Side-chain swaps in a minibinder against a ribonuclease P protein

The target was the protein component of ribonuclease P from Bacteroidota, part of the enzyme that matures transfer RNA. Its site combined a patch of beta sheet with neighbouring helices and loops, where hydrophobic side chains lay among many lysines and arginines.

Target sequence: MERPLSAVPDQQFPKRERLTSKKKIEELFKKGSSVYLYPFRLQYLPGPPADDARPEVLFSVSKRYFKRAVDRNLIRRRLREAYRTSRAELLGGVPPAKLPACVAFVYTAKEPLAFDLLKKKLILVWQRMLLQEEPPKSSSK

Starting binder, a helical protein of 64 residues: QSRIDIIYGHDIVYAAFEDSDDPKDREVMDRLYELAEAGDYENLARYMLIFLRGSGETALKAMQ

Folding the sequences together gives this model.
């Protein structure tokens, strides 16, 4: 085996799944829908996702509660892992038209939480997002 | 924009760009954070949008 690059986090969370577009982030800020289940607030835009039925995602940890970048990066890494290991459950059996185009996971807790709890809550808040009817979000524009 | 929407928008923008390879982006993030700490949400929202529609350079110029 020439390089064992394959199975590691970078491959399982490729750049195409990372939300980095200023245009989409502006759209999230101005027109996004939201759903809340502690410790997550999801801000999202309707789908379908642009590529391969895979939403673009971003994980936000607030500097208000975590002053040091190393602490924020540790939490973001755990959130990415919780998402990656849940991806099949989050996306499985869901038609692309019902998936969001992009999602920002905003972590609202003021302390690190256990990985198993993060994963459970992440799945639940995602399901709540998918179950949200064609809500009155049309009224936001 | 509600104050809560501005705060979450800032959290999202900050998370997306605090580690940017462009030092001007990182300087904008520092200045936006100062506005948030000061409670200046009107300017925070204004300069976030200028940044998103332009660059770190255009946002820094606007803040001067």
């Amino acid at each position: 085996m020439e390089r064992p690059l394959s199975a590691v986090p970078d491959q399982q969370f490729p750049k195409r799944e990372r939300l980095t577009s200023k245009k989409k982030i502006e759209e999230l800020f101005k027109k996004g829908s939201s759903v809340y289940l502690y410790p997550f607030r999801l801000q999202y835009l309707p789908g379908p996702p642009a590529d391969d039925a895979r939403p673009e995602v971003l994980f936000s940890v607030s500097k208000r509660y975590f002053k040091r970048a190393v602490d924020r990066n540790l939490i973001r890494r755990r959130l990415r892992e919780a998402y990656r290991t849940s991806r099949a459950e989050l996306l499985g059996g869901v038609p692309p038209a019902k998936l969001p185009a992009c999602v920002a996971f905003v972590y609202t807790a003021k302390e690190p939480l256990a990985f198993d709890l993060l994963k459970k809550k992440l799945i639940l808040v995602w399901q709540r997002m998918l179950l949200q009817e064609e809500p009155p979000k049309s009224s936001s524009k | 924009q509600s104050r809560i929407d501005i705060i979450y928008g800032h959290d999202i923008v900050y998370a997306a760009f605090e580690d940017s390879d462009d030092p001007k982006d990182r300087e904008v993030m520092d200045r936006l954070y100062e506005l948030a700490e000061a409670g200046d949400y009107e300017n925070l929202a204004r300069y976030m949008l200028i940044f998103l529609r332009g660059s770190g350079e255009t946002a820094l110029k606007a803040m001067q």

Every verdict on binding was a prediction from a modelled interface, with structures and outcomes alike computed rather than measured.

The binder's first helix lay across the sheet, with its Ile12 against the target's Gln43, Leu58, Ala104 and Val106. Its third helix covered the target helix running from Lys22 to Lys30. Each candidate carried one or two swaps in the binder and was compared with the current lead, initially the starting design.

The variant with Tyr14Phe and Glu18Lys was predicted to be far less able to bind. Phe14 still rested against the target's Lys63 but lacked the hydroxyl that had hydrogen-bonded to it. Glu18 had formed salt bridges with the target's Arg72 and Arg76, whereas Lys18 brought a positive charge near Arg76. Repulsion was a likely cause, although the swaps were not separated.

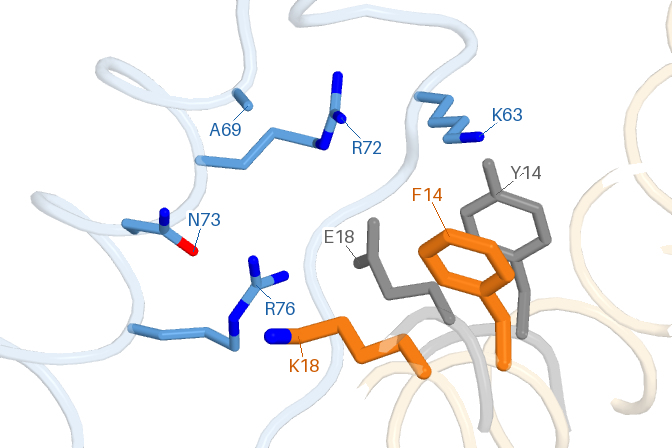
Tyr14Phe and Glu18Lys are shown near the target's Lys63, Arg72 and Arg76, with old side chains gray, new ones orange and target residues blue. These views use one predicted model apiece and draw its polar contacts as dashes; a bond that most other predictions lack is treated as absent in the text.

The model estimated that Glu42Asp left binding about the same. Neither acid made lasting contact with the target from this spot on the third helix, so shortening the side chain probably mattered little. The lead was retained.

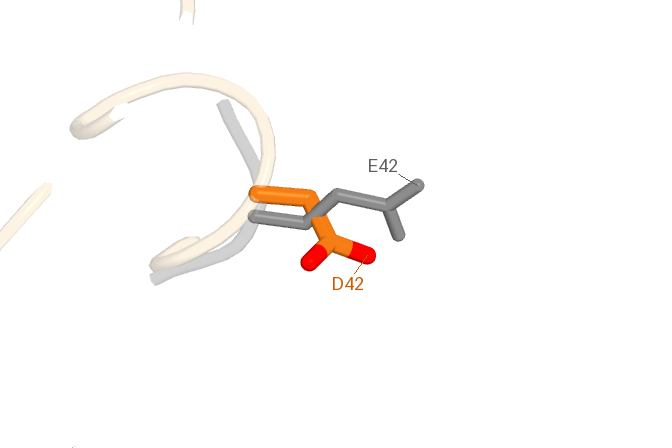
Glu42Asp is shown, with no target residue near enough to be drawn.

Leu52Lys appeared highly unfavorable to predicted binding. Leucine had nestled against the target's Lys22, Ile25 and Glu26, and with lysine the binder could not be placed reliably. A charge was presumably a poor substitute for a hydrophobic group beside Ile25.

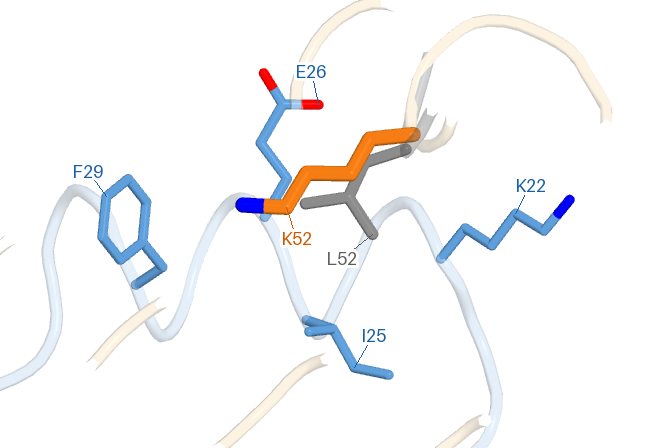
Leu52Lys is shown with the target's Lys22, Ile25, Glu26 and Phe29.

Phe17Trp was classed as enhancing the predicted affinity. Both rings, on the first helix, lay against the target's Lys22 and Ile25, but the broader indole may have covered their hydrocarbon surfaces more fully. A salt bridge also appeared between the binder's Glu37 and the target's Lys67. This candidate became the current lead.

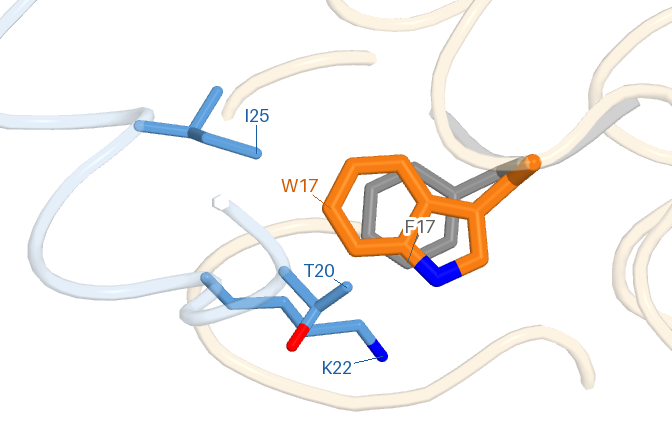
Phe17Trp is shown beside the target's Thr20, Lys22 and Ile25.

When it came to Ala15Tyr, modelled binding got much worse. The alanine methyl had sat against the target's Ser60, and the variant had no dependable bound arrangement. There was probably too little room for a ring between helix and sheet.

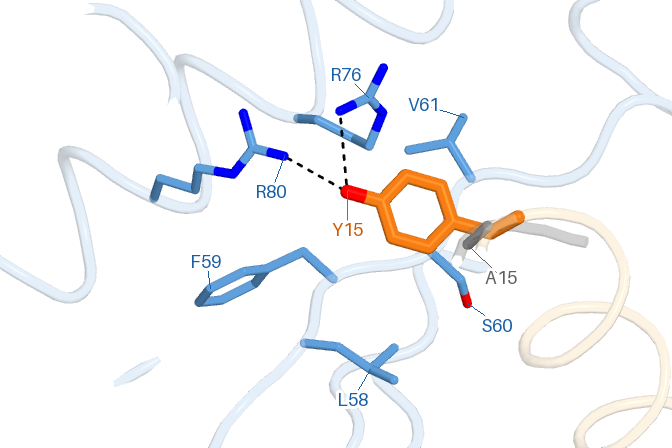
Ala15Tyr is shown with the target's Leu58, Phe59, Ser60 and Arg76.

Glu18Asp with Tyr33Trp was expected to leave the binder much less able to bind. The shorter acid kept the salt bridge to the target's Arg76 but lost Arg72. On the second helix, Trp33 touched the target's Lys63 and Arg64 but gave up tyrosine's hydrogen bond to Lys67. Charge alone may not have sufficed at position 18, though either swap could have been responsible.

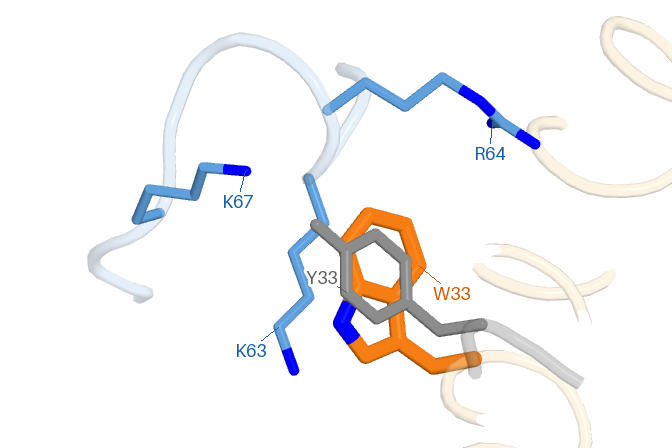
Tyr33Trp is shown near the target's Lys63, Arg64 and Lys67.

By the model's estimate, Ala15Pro with Glu18Lys greatly diminished binding. No trustworthy complex emerged, so new contacts could not be read. Proline may have distorted the first helix where it met the target's Ser60, while lysine again reversed a charge that had faced arginines.

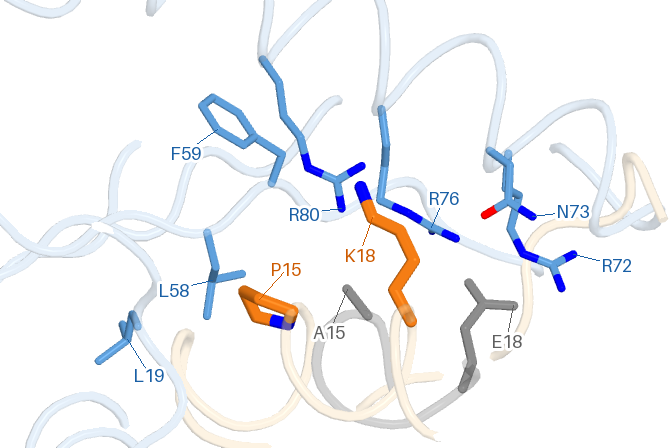
Ala15Pro and Glu18Lys are shown near the target's Leu58, Arg72 and Arg76, with the variant laid onto the earlier design's pose.

Ile7Leu seemed inconsequential for predicted binding. Isoleucine had only grazed the target's Arg64 from the first helix, and leucine leaned on it more fully. That extra contact apparently added little, and Ile7 was kept.

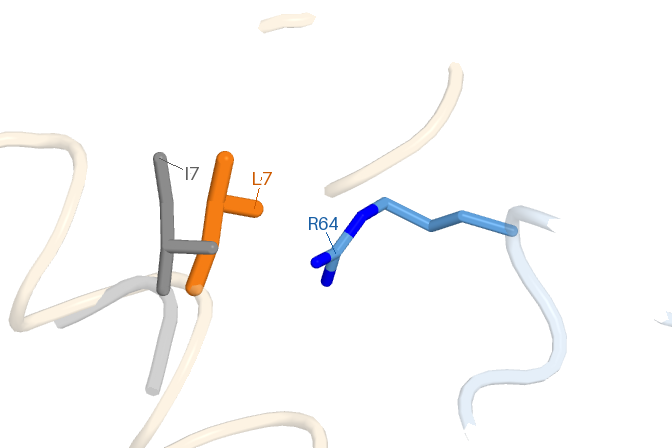
Ile7Leu is shown beside the target's Arg64.

Asp11Glu with Glu18Tyr was rated as sharply lowering the computed affinity. Glu11 preserved the hydrogen bonds to the target's Ser60 and Ser62 but lost aspartate's salt bridge to Arg64. Tyr18 touched and hydrogen-bonded to the target's Arg76, yet could not pair with the arginines by charge. The lost ionic contacts together offered a plausible explanation.

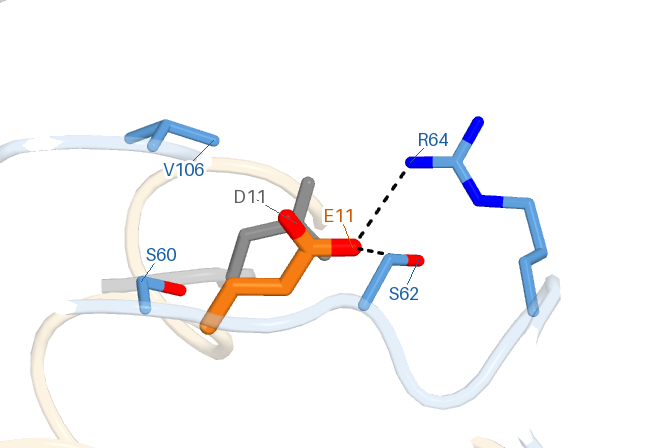
Asp11Glu is shown with the target's Ser60, Ser62, Arg64 and Val106.

As for Tyr14Ile with Tyr33Phe, predicted binding fell steeply. Ile14 no longer held the target's Lys63, which tyrosine had engaged through both contact and a hydrogen bond. Phe33 lay against the target's Lys63 and Arg64 but could not hydrogen-bond to Lys67. A new salt bridge from the binder's Asp30 to Lys63 evidently did not compensate.

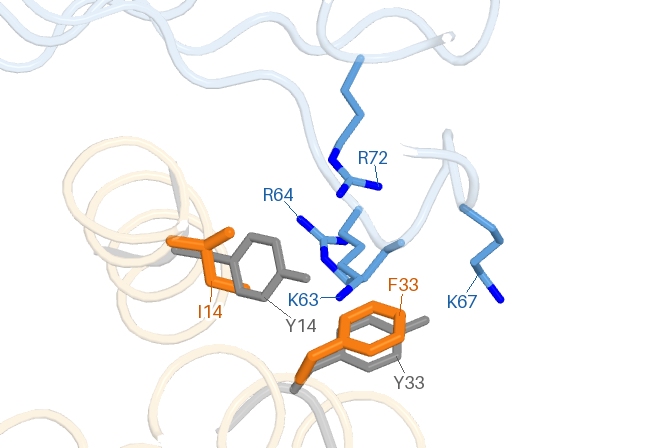
Tyr14Ile and Tyr33Phe are shown near the target's Lys63, Arg64 and Lys67.

The candidate with Tyr8Lys and Arg53Lys was predicted to bind less well. Tyr8 had covered the target's Arg41 and Val106 on the sheet, whereas lysine lost Val106 and set a like charge beside Arg41. Lys53 behaved much as arginine had, pairing with the target's Glu26 while lying close to the positive Lys30. Position 8 was therefore the likelier source of the loss.

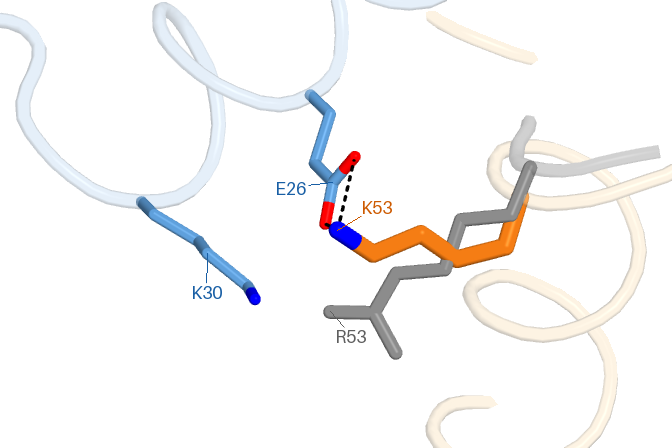
Arg53Lys is shown with the target's Glu26 and Lys30.

The model estimated that Phe51Met weakened binding. Phenylalanine on the third helix had pressed against the target's Lys22, which methionine scarcely reached. A flat ring probably gave the lysine's long chain a better resting surface.

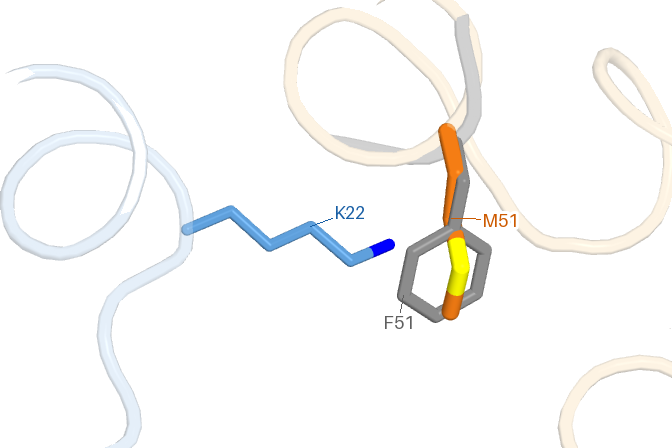
Phe51Met is shown beside the target's Lys22.

Ala45Arg with Arg53Glu appeared favorable to predicted binding. Arg45 reached the target's Phe29, with which alanine had made no lasting contact. Glu53 formed a salt bridge with the target's Lys30 but now faced a like charge in Glu26, reversing arginine's situation. The added coverage, the exchange of partners or both could have helped. Both swaps entered the current lead.

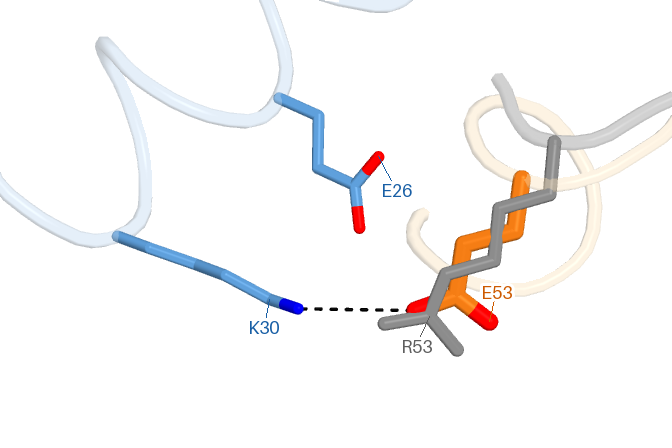
Arg53Glu is shown with the target's Glu26 and Lys30.

Ile7Tyr with Arg45Leu was classed as lowering the predicted affinity. Position 7 touched the target's Arg64 before and after, and position 45 likewise remained against Phe29. The contacts did not explain the decline.

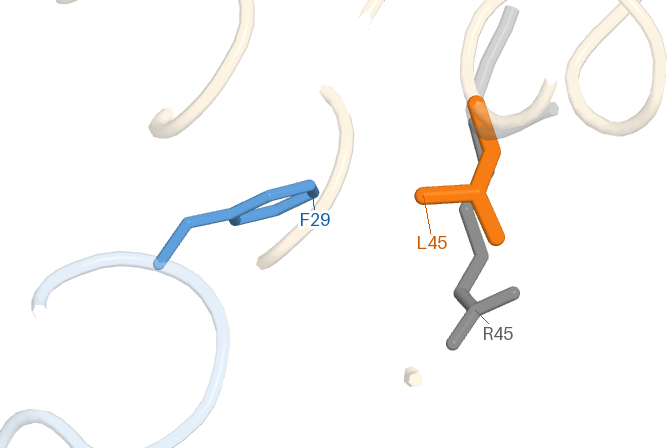
Arg45Leu is shown beside the target's Phe29.

When it came to Ala16Ser, modelled binding got far worse. Alanine on the first helix had just brushed the target's Ile25 and Leu58, and with serine the binder's placement became uncertain. A short polar group may have been stranded in hydrophobic surroundings, though that was only a tentative reason for so large an effect.

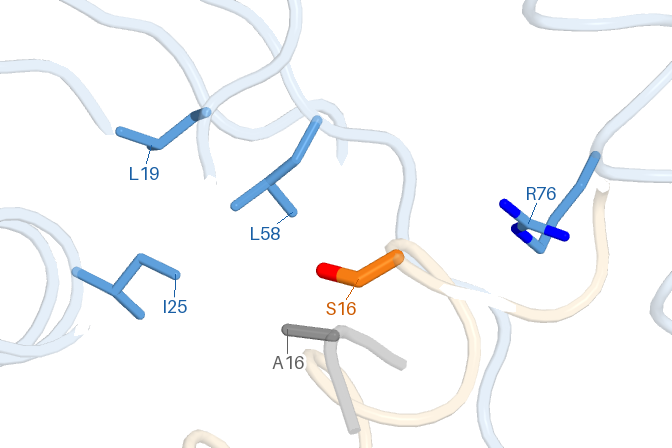
Ala16Ser is shown near the target's Leu19, Ile25 and Leu58.

Tyr8Phe with Ala16Arg was expected to leave the binder better able to bind. Phe8 kept tyrosine's contacts with the target's Arg41, Val106 and Thr108. Arg16 extended along the target's Ile25, Leu58 and Thr20 and hydrogen-bonded to the Thr20 backbone. Unlike serine, it could apparently lay hydrocarbon over the patch and carry its polar tip to a partner. The gain belonged to the pair, which was carried into the current lead.

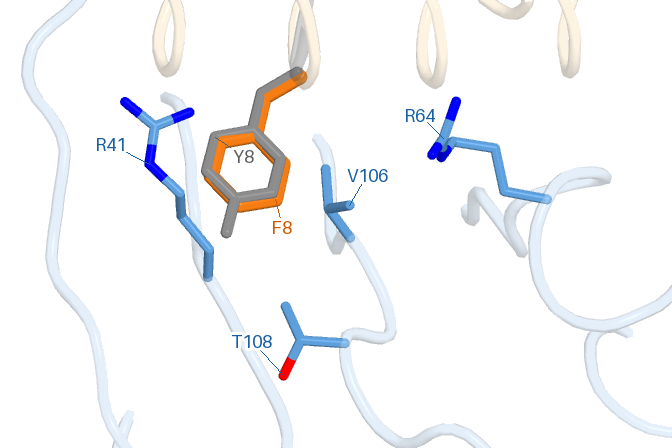
Tyr8Phe is shown with the target's Arg41, Arg64, Val106 and Thr108.

By the model's estimate, Phe8Ile with Arg16Phe greatly diminished binding. Ile8 retained the target's Arg41 and Val106 but lost Thr108. Phe16 lay against the target's Thr20, Ser21, Lys22 and Ile25, giving up Leu58 and the backbone hydrogen bond. Either loss of fit could have contributed.

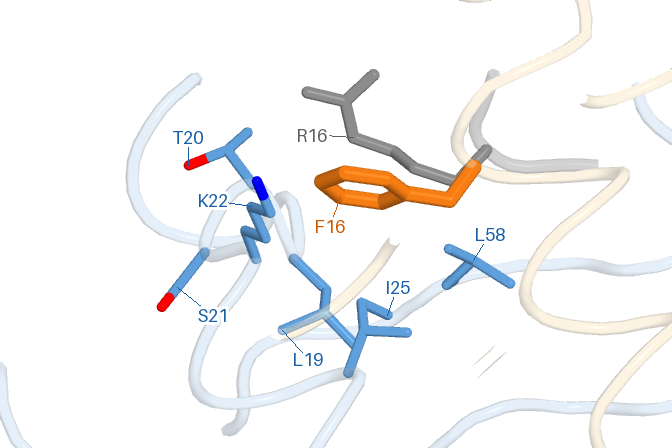
Arg16Phe is shown among the target's Thr20, Ser21, Lys22, Ile25 and Leu58.

Arg16Tyr seemed strongly unfavorable to predicted binding. Tyrosine touched the target's Thr20 and Ile25 but lost Leu58 and the hydrogen bond. The binder's Ile12 also left Leu58, and its Gln1 left the target's Phe29. This single swap suggested that a rigid ring could not follow the path of a flexible arginine.

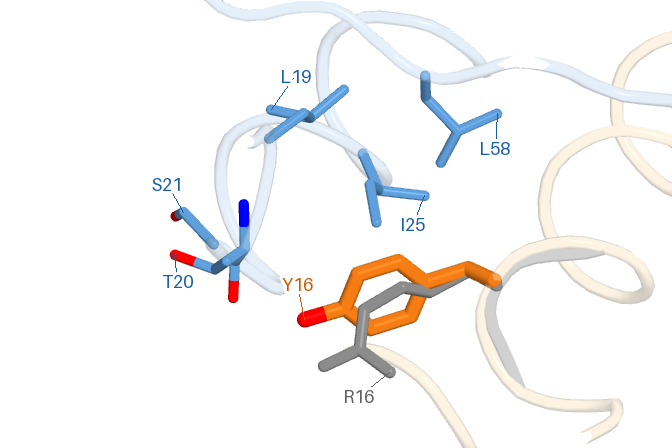
Arg16Tyr is shown near the target's Thr20, Ile25 and Leu58.

The best design overall thus carried Tyr8Phe, Ala16Arg, Phe17Trp, Ala45Arg and Arg53Glu. Its interface was modelled with confidence, and it was predicted to bind far better than the starting design.

Final binder: QSRIDIIFGHDIVYARWEDSDDPKDREVMDRLYELAEAGDYENLRRYMLIFLEGSGETALKAMQ

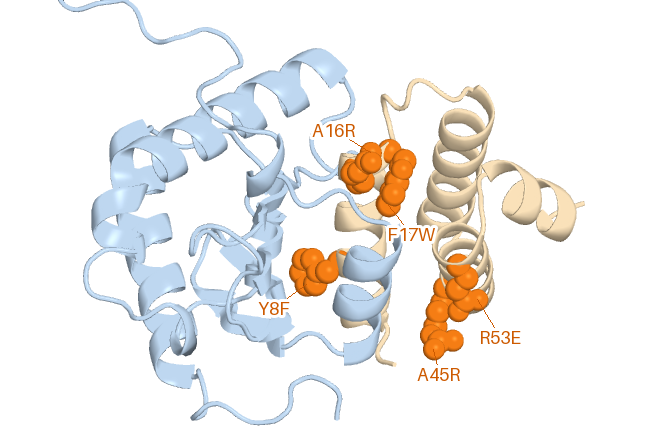
The whole final complex is shown with the target pale blue, the binder pale orange and side chains that differ from the start as orange spheres.

The predictions favored a binder that covered the target's Lys22 and Ile25 with large hydrophobic groups: Trp17 and Leu52, with Phe51 also against Lys22. They favored small alanine at binder position 15 and, at 16, a long, flexible arginine reaching the target's Thr20 backbone. Ile12, never varied, remained seated on the sheet.

Evidence from paired swaps was less direct. It supported an aromatic ring at binder position 8, Asp11 by the target's Ser60 and Ser62, Glu18 facing Arg72 and Arg76, and tyrosines at 14 and 33 for Lys63 and Lys67. It also supported binder Arg45 over the target's Phe29, together with Glu53 beside Lys30.

The clearest things to avoid, by these predictions, were lysine at binder position 52, a bulky ring at 15, serine or a ring at 16, and methionine at 51. Positive charges at 8 or 18, facing the target's arginines, appeared only in candidates predicted to bind less well.